# Designing a minibinder for a RelE/ParE family toxin

The target was a bacterial type II toxin-antitoxin system RelE/ParE family toxin.

Target sequence: MQCTTHYPTREKVISRTTLRLTDAAASDLAEIWKHIAVEASEEIATRFLTCVVARFDQVLRFPMSGSPRPQLATHLRVIFHDNYAIYYLPRLNEIVIVRVLHGSRDLEAIAEEEGFAL

Starting binder: QEAVELTFTLKSGKTVTLRISGENAEFYYGIARSIIDYLRSGNENALNSAIEILRRLGKKTGKEKKAEEAVKALKKDPEKFLELLEKELEKQ

Computed backbone of the complex, before any changes:
């Protein structure tokens, strides 16, 4: 899996917005890494996660660029990378990465059991 | 606000370069990024995100009918839509 996002000119986010991952999001990323590492290789898994984390910079630059998902949680937004959904909350001075889930997951069941907790 | 560039090579071999800045930059970035994601992955959720963001822009600007026309064009030919968007962004 190769990261396909290439910007000819890259600007660092200079805003005072910080990025935070929930414990659930961190666990999601760990599980994705393990899954790909077993199915392909550690090198492929690490490269894929690098691409996913690079999309967090997009959210920091453009917090409102994702699609709203109010049915899952108030103010929740989503962007996609490959078949993974990156759920986040844009707050005043921080972006919270809430979950990173494969598109086949049952979102309603996940919301009821683990939630999209902050 | 500084401009952000998104590039994408169409199946024709032509490279589209979208220079995004200005008042509605977050909407245009979300739209363009989502279309590119759809074209690269085939993930229909990405196309649906582009559509949703187009509609939000229409509501914000009071141009809901124009947004629905854009949605139809996007669904018909996403690559052509990116070409047209490139031209619109250049005419800032």
């Amino acid at each position: 899996m190769q990261c396909t996002t290439h910007y000819p000119t890259r600007e660092k986010v200079i805003s005072r917005t910080t990025l935070r991952l929930t414990d659930a999001a961190a666990s999601d990323l760990a599980e994705i890494w393990k899954h790909i590492a077993v199915e392909a290789s550690e090198e492929i898994a690490t490269r894929f996660l690098t691409c996913v984390v690079a999309r967090f910079d997009q959210v920091l630059r453009f917090p409102m660029s994702g699609s709203p998902r109010p049915q899952l949680a108030t103010h929740l937004r989503v962007i996609f990378h490959d078949n993974y959904a990156i759920y986040y909350l844009p707050r005043l001075n921080e972006i919270v990465i809430v979950r990173v889930l494969h598109g086949s997951r049952d979102l309603e069941a996940i919301a009821e059991e683990e939630g999209f907790a902050l | 606000q500084e401009a952000v560039e998104l590039t994408f090579t169409l199946k024709s071999g032509k490279t589209v370069t979208l220079r995004i800045s200005g008042e509605n930059a977050e909407f245009y970035y979300g739209i363009a990024r989502s279309i590119i994601d759809y074209l690269r992955s085939g993930n229909e959720n990405a196309l649906n995100s582009a559509i949703e963001i187009l509609r939000r822009l229409g509501k914000k600007t009071g141009k809901e009918k124009k947004a629905e026309e854009a949605v139809k064009a996007l669904k018909k030919d996403p690559e052509k839509f990116l070409e047209l968007l490139e031209k619109e962004l250049e005419k800032q």

Every structure and binding outcome described here was computed rather than measured.

## The binder's N-terminus and first helix

The first variant carried E2S+A3G in the binder's N-terminal loop. Against the parent (the best design so far, here the starting one), it likely lost on binding. The backbone of Glu2 had hydrogen-bonded to target Arg61, whereas Ser2 made no lasting contact. Gly3 took over that bond, so the contacts did not clearly explain the loss.

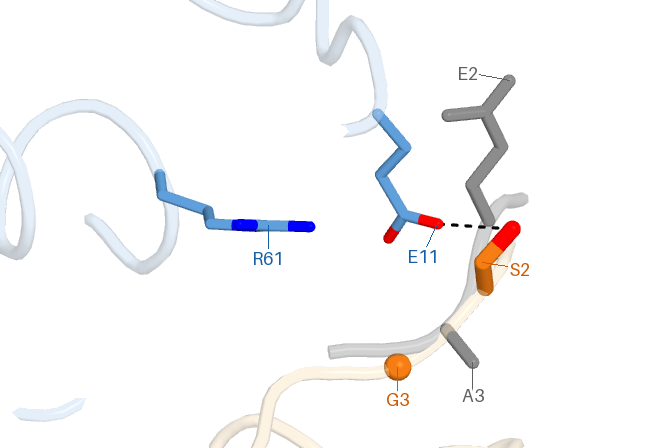
E2S+A3G with target Glu11 and Arg61, showing old side chains in gray, new ones in orange and target residues in blue. Dashes in these pictures mark polar contacts in a single prediction; the text counts only contacts that most of the models share.

The E26I change, in the first helix, seemed to hurt predicted binding badly. Glu26 had rested against target Phe62 and Met64 and hydrogen-bonded to the Met64 backbone. With isoleucine, the binder could not be placed reliably. A hydrocarbon side chain cannot accept a hydrogen bond, which probably mattered despite the nonpolar neighbors.

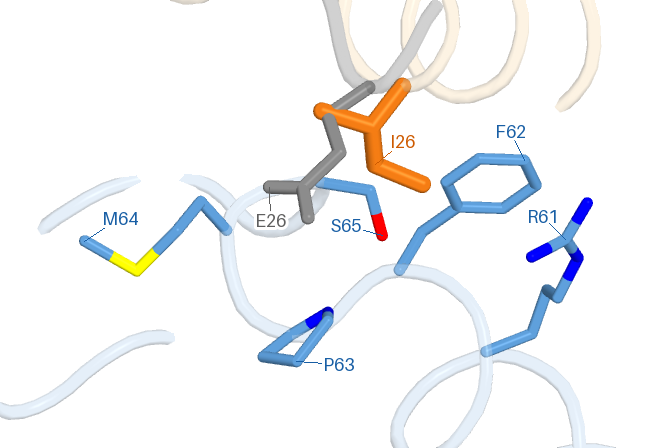
E26I, overlaid on the parent's pose, with target Arg61 through Ser65.

With R33Q+I53V in place, predicted binding rose, and this variant became the parent. Arg33, in the first helix, had hydrogen-bonded to target Tyr7 but lay against the like-charged target Arg55. Gln33 gave up the bond and kept the packing without the charge. In the second helix, Val53 only grazed target Ser65 and Ser67, as Ile53 had. Relief of repulsion was a plausible cause, though neither edit was tested alone.

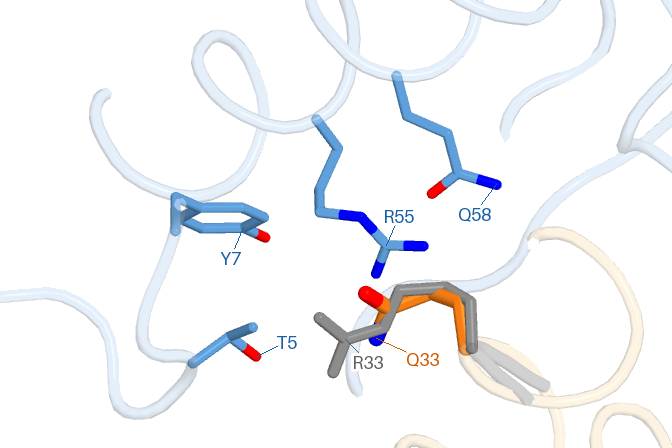
R33Q with target Thr5, Tyr7, Arg55 and Gln58.

Against the new parent, A3S likely tied on binding and was not kept. Ala3 had no persistent partner, and Ser3 merely brushed target Pro8. Elsewhere, binder Arg56 gained a hydrogen bond to the backbone of target Gly66, without evident benefit.

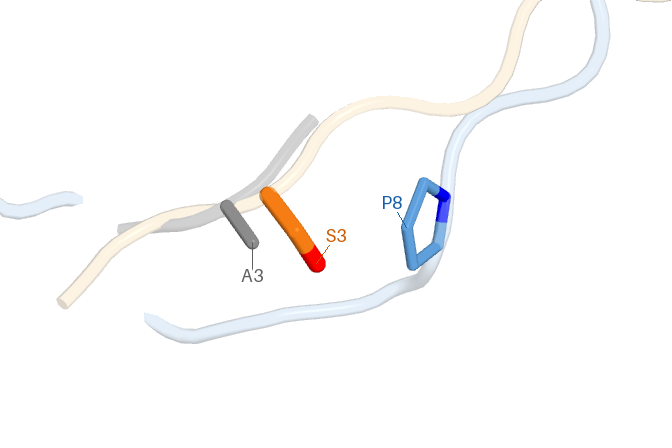
A3S with target Pro8.

The E2D+E26Y change seemed to hurt predicted binding severely. In the parent, Glu2 lay against target Arg10 and Glu26 held the Met64 backbone, but the variant had no trustworthy pose. Tyrosine may have been too bulky to reproduce that bond, although the shorter Asp2 could also have contributed.

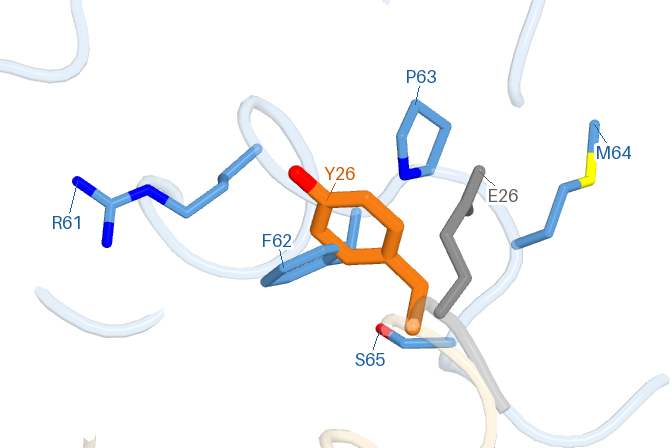
E26Y, overlaid on the parent's pose, with target Arg61 through Ser65.

With E5W in the binder's first strand, predicted binding stayed level, and the parent was retained. Glu5 had skimmed target His6 and Pro8, while Trp5 packed against Pro8. Aromatic rings often suit proline, but binder Glu2 also came near the like-charged target Glu11, perhaps offsetting any gain.

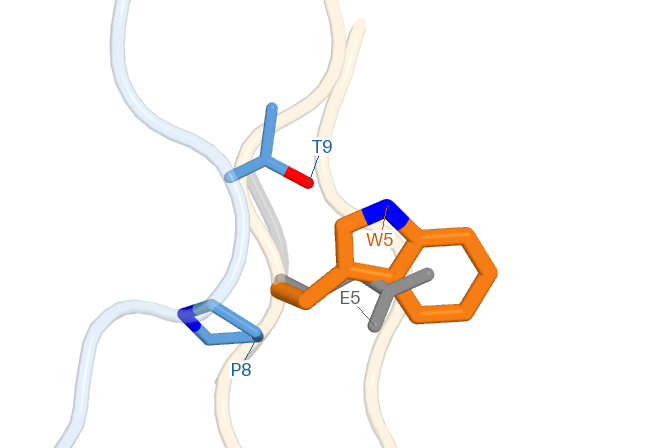
E5W with target Pro8 and Thr9.

Against the parent, E5K+E26Y likely lost on binding by a wide margin. No dependable pose emerged to replace the light contacts of Glu5 or the hydrogen bond of Glu26. Since position 5 had tolerated tryptophan, and both Tyr26 variants had fared alike, suspicion fell mainly on the tyrosine.

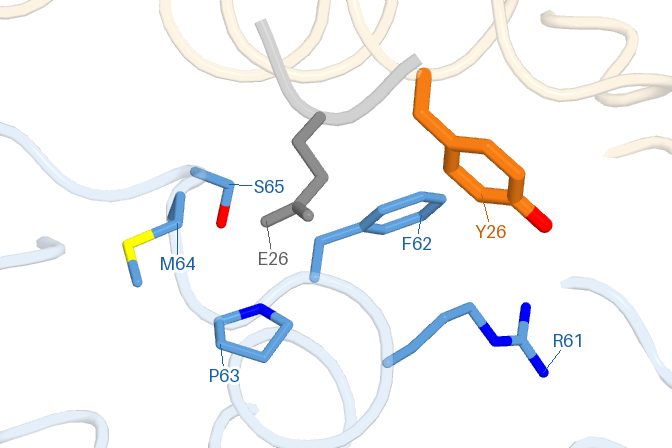
E26Y from E5K+E26Y, overlaid on the parent's pose, with target Arg61 through Ser65.

The E26D change seemed to help predicted binding and was carried forward. Like glutamate, Asp26 packed against target Phe62 and Met64 and hydrogen-bonded to the Met64 backbone. The contacts alone therefore did not explain the gain. A shorter side chain may have held the carboxylate in place with less flexibility to lose.

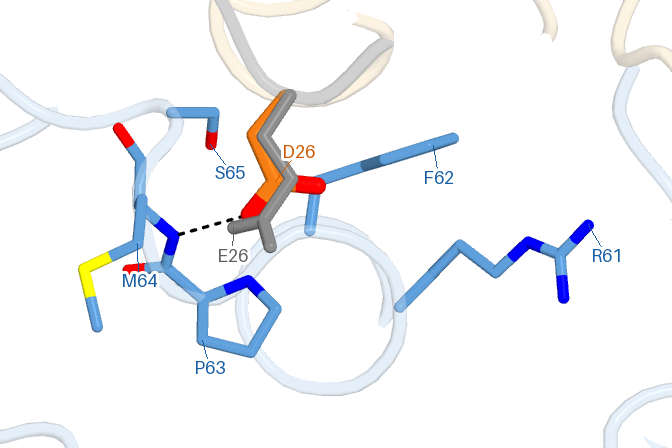
E26D with target Arg61 through Ser65.

With Q33E in place, predicted binding fell, so glutamine stayed. Gln33 had simply leaned on target Arg55, whereas Glu33 added a salt bridge to it and packed against target Gln58. The loss was not apparent from these contacts. Binder Asp37 already paired with Arg55, so another carboxylate may have cost more in shed water and repulsion than it returned.

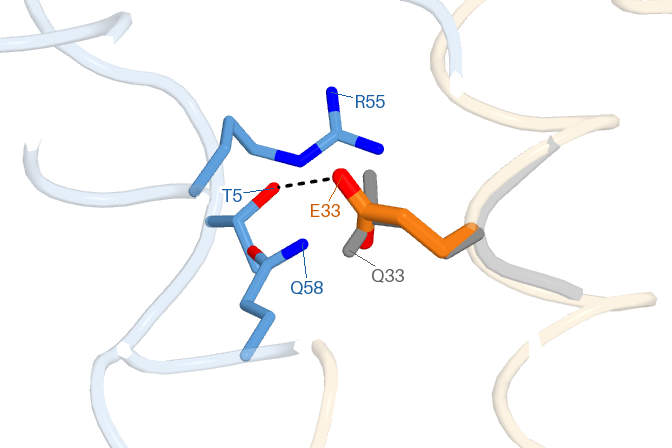
Q33E with target Thr5, Arg55 and Gln58.

## The binder's second helix and N-terminal segment

Against the parent, A3L+S49W likely lost heavily on binding. Leu3, like Ala3, found no regular partner. Ser49, in the second helix, had hydrogen-bonded to target Ser67 and packed against target Phe80. Trp49 instead bonded to the target's Ser65 backbone and lay across Gly66, Ser67 and Pro68.

Binder Asp26 also lost its hold on Met64, binder Asn43 lost its bond to the target's Asp82 backbone, and binder Arg40 approached target Arg55. The large ring had probably pushed the interface out of register, a shift that new packing between binder Asp37 and Phe80 did not make up for.

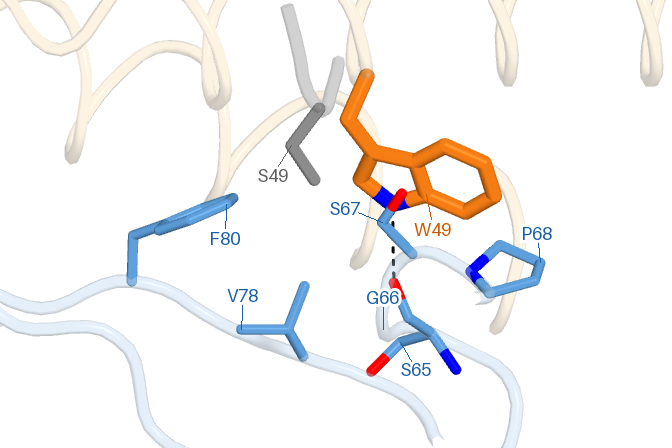
S49W with target Ser65 through Pro68, Val78 and Phe80.

The V4W+A46F change seemed to hurt predicted binding greatly. Val4, in the first strand, had sat against target Phe62, and Ala46, in the second helix, had just reached target Phe80. With both enlarged, the pose became uncertain. Either ring might have crowded the interface.

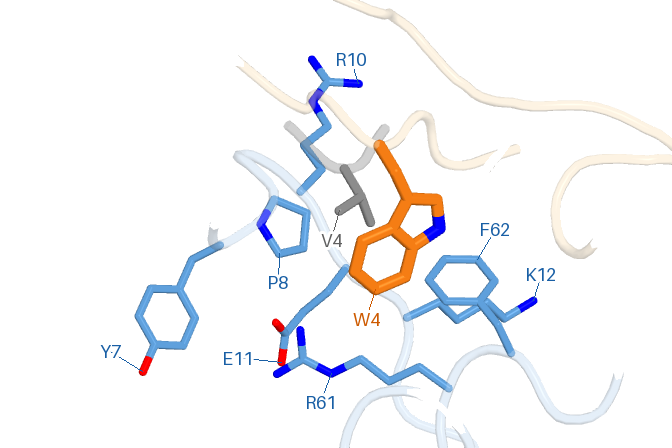
V4W with target Tyr7, Pro8, Arg10, Glu11, Lys12, Arg61 and Phe62.

With A3S tried again, now alongside Asp26, predicted binding stayed level. Neither alanine nor serine engaged the target consistently, and the edit was dropped.

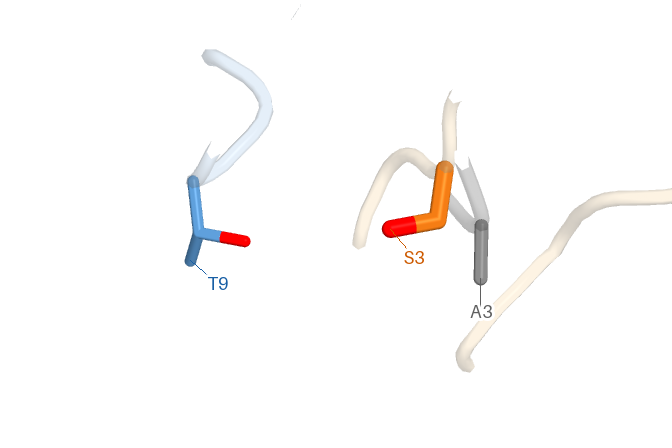
A3S with target Thr9.

Against the parent, A3G+L6I likely tied on binding and was set aside. Gly3 gained a backbone hydrogen bond to target Thr9, which Ala3 had lacked. Position 6, in the first strand, made no sustained contact as either leucine or isoleucine.

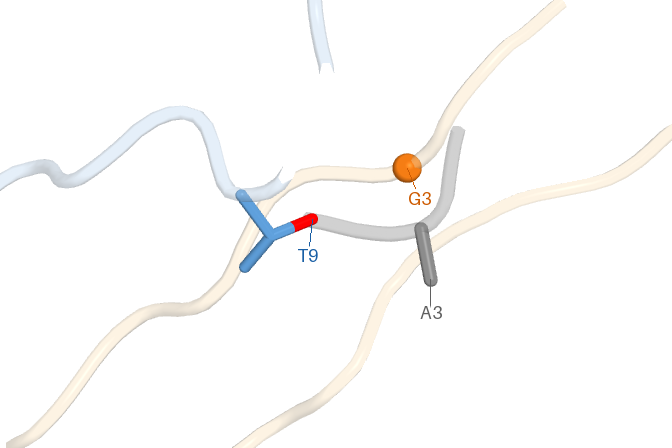
A3G with target Thr9.

The N45Q change, in the second helix, seemed to do nothing for predicted binding and was not adopted. Both amides rested against target Phe80, so the extra methylene apparently added little.

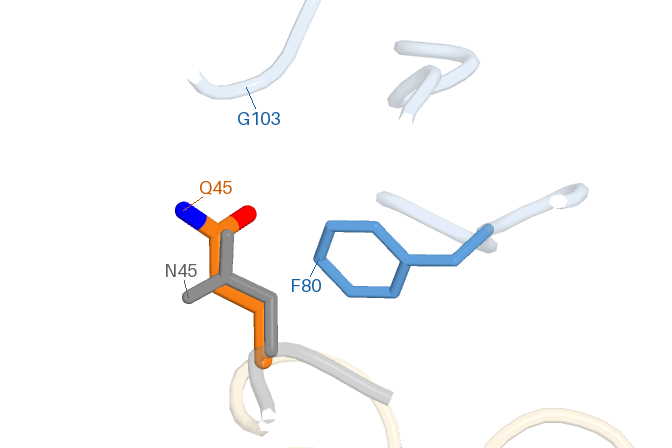
N45Q with target Phe80 and Gly103.

With V4A+R56E in place, predicted binding rose, and this variant became the parent. Ala4 kept the contact that Val4 had made with target Phe62. Arg56, in the second helix, had hydrogen-bonded to the target's Met64 and Gly66 backbones and packed against Pro68, but it sat near target Arg77. Glu56 traded those contacts for a salt bridge with Arg77.

Nearby, binder Val53 settled against target Ser67, while the backbone of binder Ser49 lost its bond to that residue. Turning repulsion into attraction was the likeliest explanation for the gain, though a contribution from V4A could not be excluded.

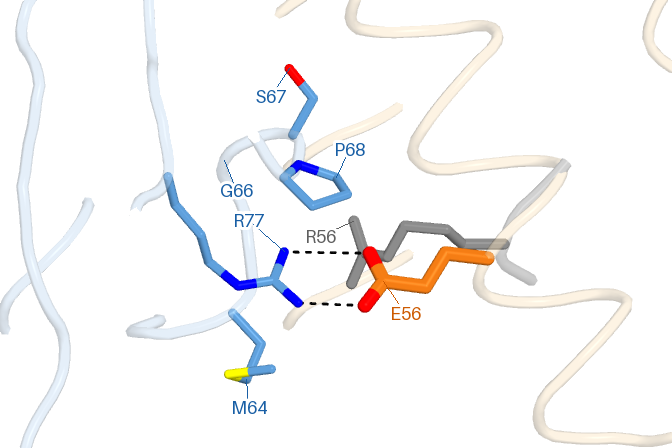
R56E with target Met64, Gly66, Ser67, Pro68 and Arg77.

Against this parent, A3G alone likely tied on binding and was not kept. Ala3 had grazed target Arg61, and Gly3 formed a backbone hydrogen bond to it, while binder Ser41 lost contact with target Asp82. This tolerance of glycine hinted that E2S had caused the first variant's loss, although the parents differed.

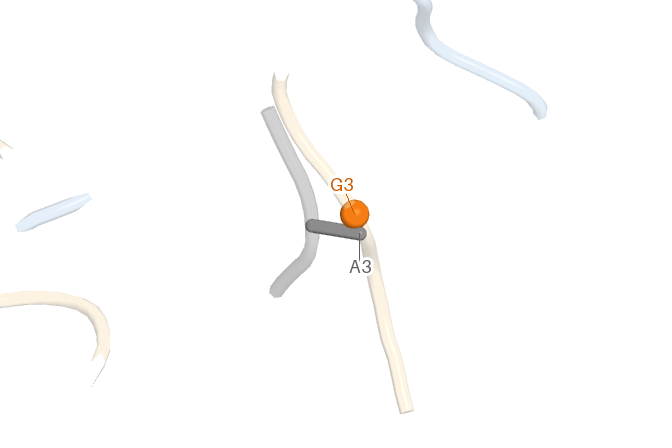
A3G, with no target residue near enough to be drawn.

## The first helix beside target Phe62

The A25W change seemed to do nothing for predicted binding, so alanine remained. Both residues packed against target Phe62, and binder Phe27 gained a contact with target Met64. There was apparently room for the ring, but no reward for filling it.

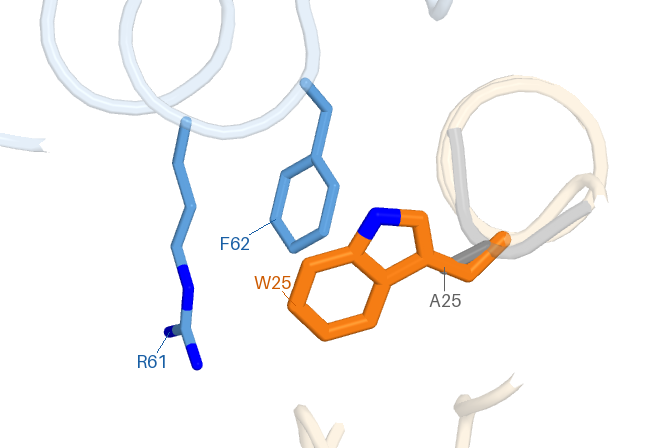
A25W with target Arg61 and Phe62.

With Y29E in place, predicted binding stayed level, and the parent stood. Tyr29 had lain against target Gln58 and Phe62. Glu29 kept those contacts, reached target Ser65 and hydrogen-bonded to target Tyr7. Binder Glu2 also formed a salt bridge with target Arg61, and binder Gln33 met Gln58. These additions may only have balanced the loss of the aromatic surface.

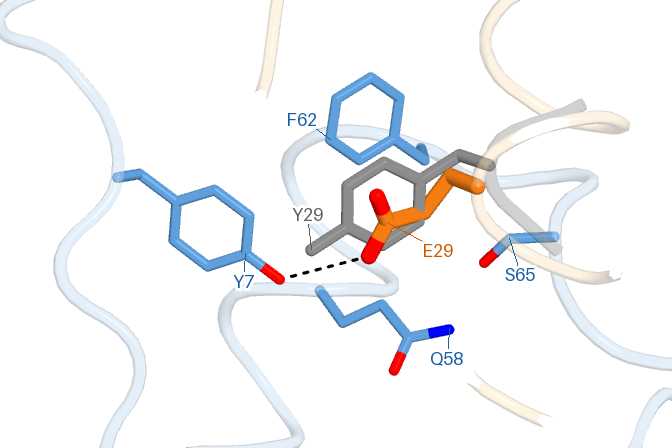
Y29E with target Tyr7, Gln58, Phe62 and Ser65.

## The interface as a whole

The best design combined V4A+E26D+R33Q+I53V+R56E. It had a confidently modelled interface and was predicted to bind far better than the starting binder.

Final binder: QEAAELTFTLKSGKTVTLRISGENADFYYGIAQSIIDYLRSGNENALNSAIEVLRELGKKTGKEKKAEEAVKALKKDPEKFLELLEKELEKQ

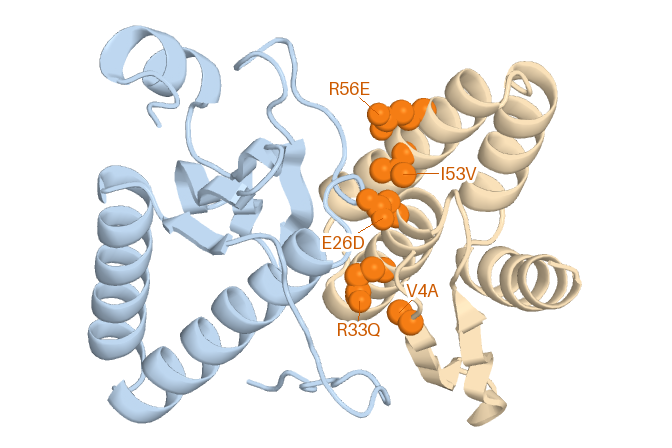
The final complex, with the target in pale blue, the binder in pale orange and side chains that differ from the start as orange spheres.

The predictions favored a short carboxylate at binder position 26, lying against target Phe62 and Met64 and bonding to the Met64 backbone. Binder Ala4, Ala25 and Tyr29 completed the packing around Phe62, with positions 25 and 29 tolerating quite different side chains. In the second helix, a small polar Ser49 bonded to target Ser67 and joined binder Asn45 against target Phe80. Binder Val53 also met Ser67, and binder Asn43 held the target's Asp82 backbone.

The target's arginines were paired with acidic binder residues: Arg10 with Glu2, Arg55 with Asp37, Arg69 with Glu52 and Arg77 with Glu56. The predictions favored avoiding arginine at binder positions 33 and 56, although that evidence came from paired edits, and they preferred neutral glutamine to another acid at 33. Edits at binder positions 3, 5, 6 and 45 brought no predicted gain. The features most strongly disfavored were isoleucine at 26 and, judging from paired edits, tyrosine at 26, tryptophan at 49 and large aromatic rings at 4 and 46 together.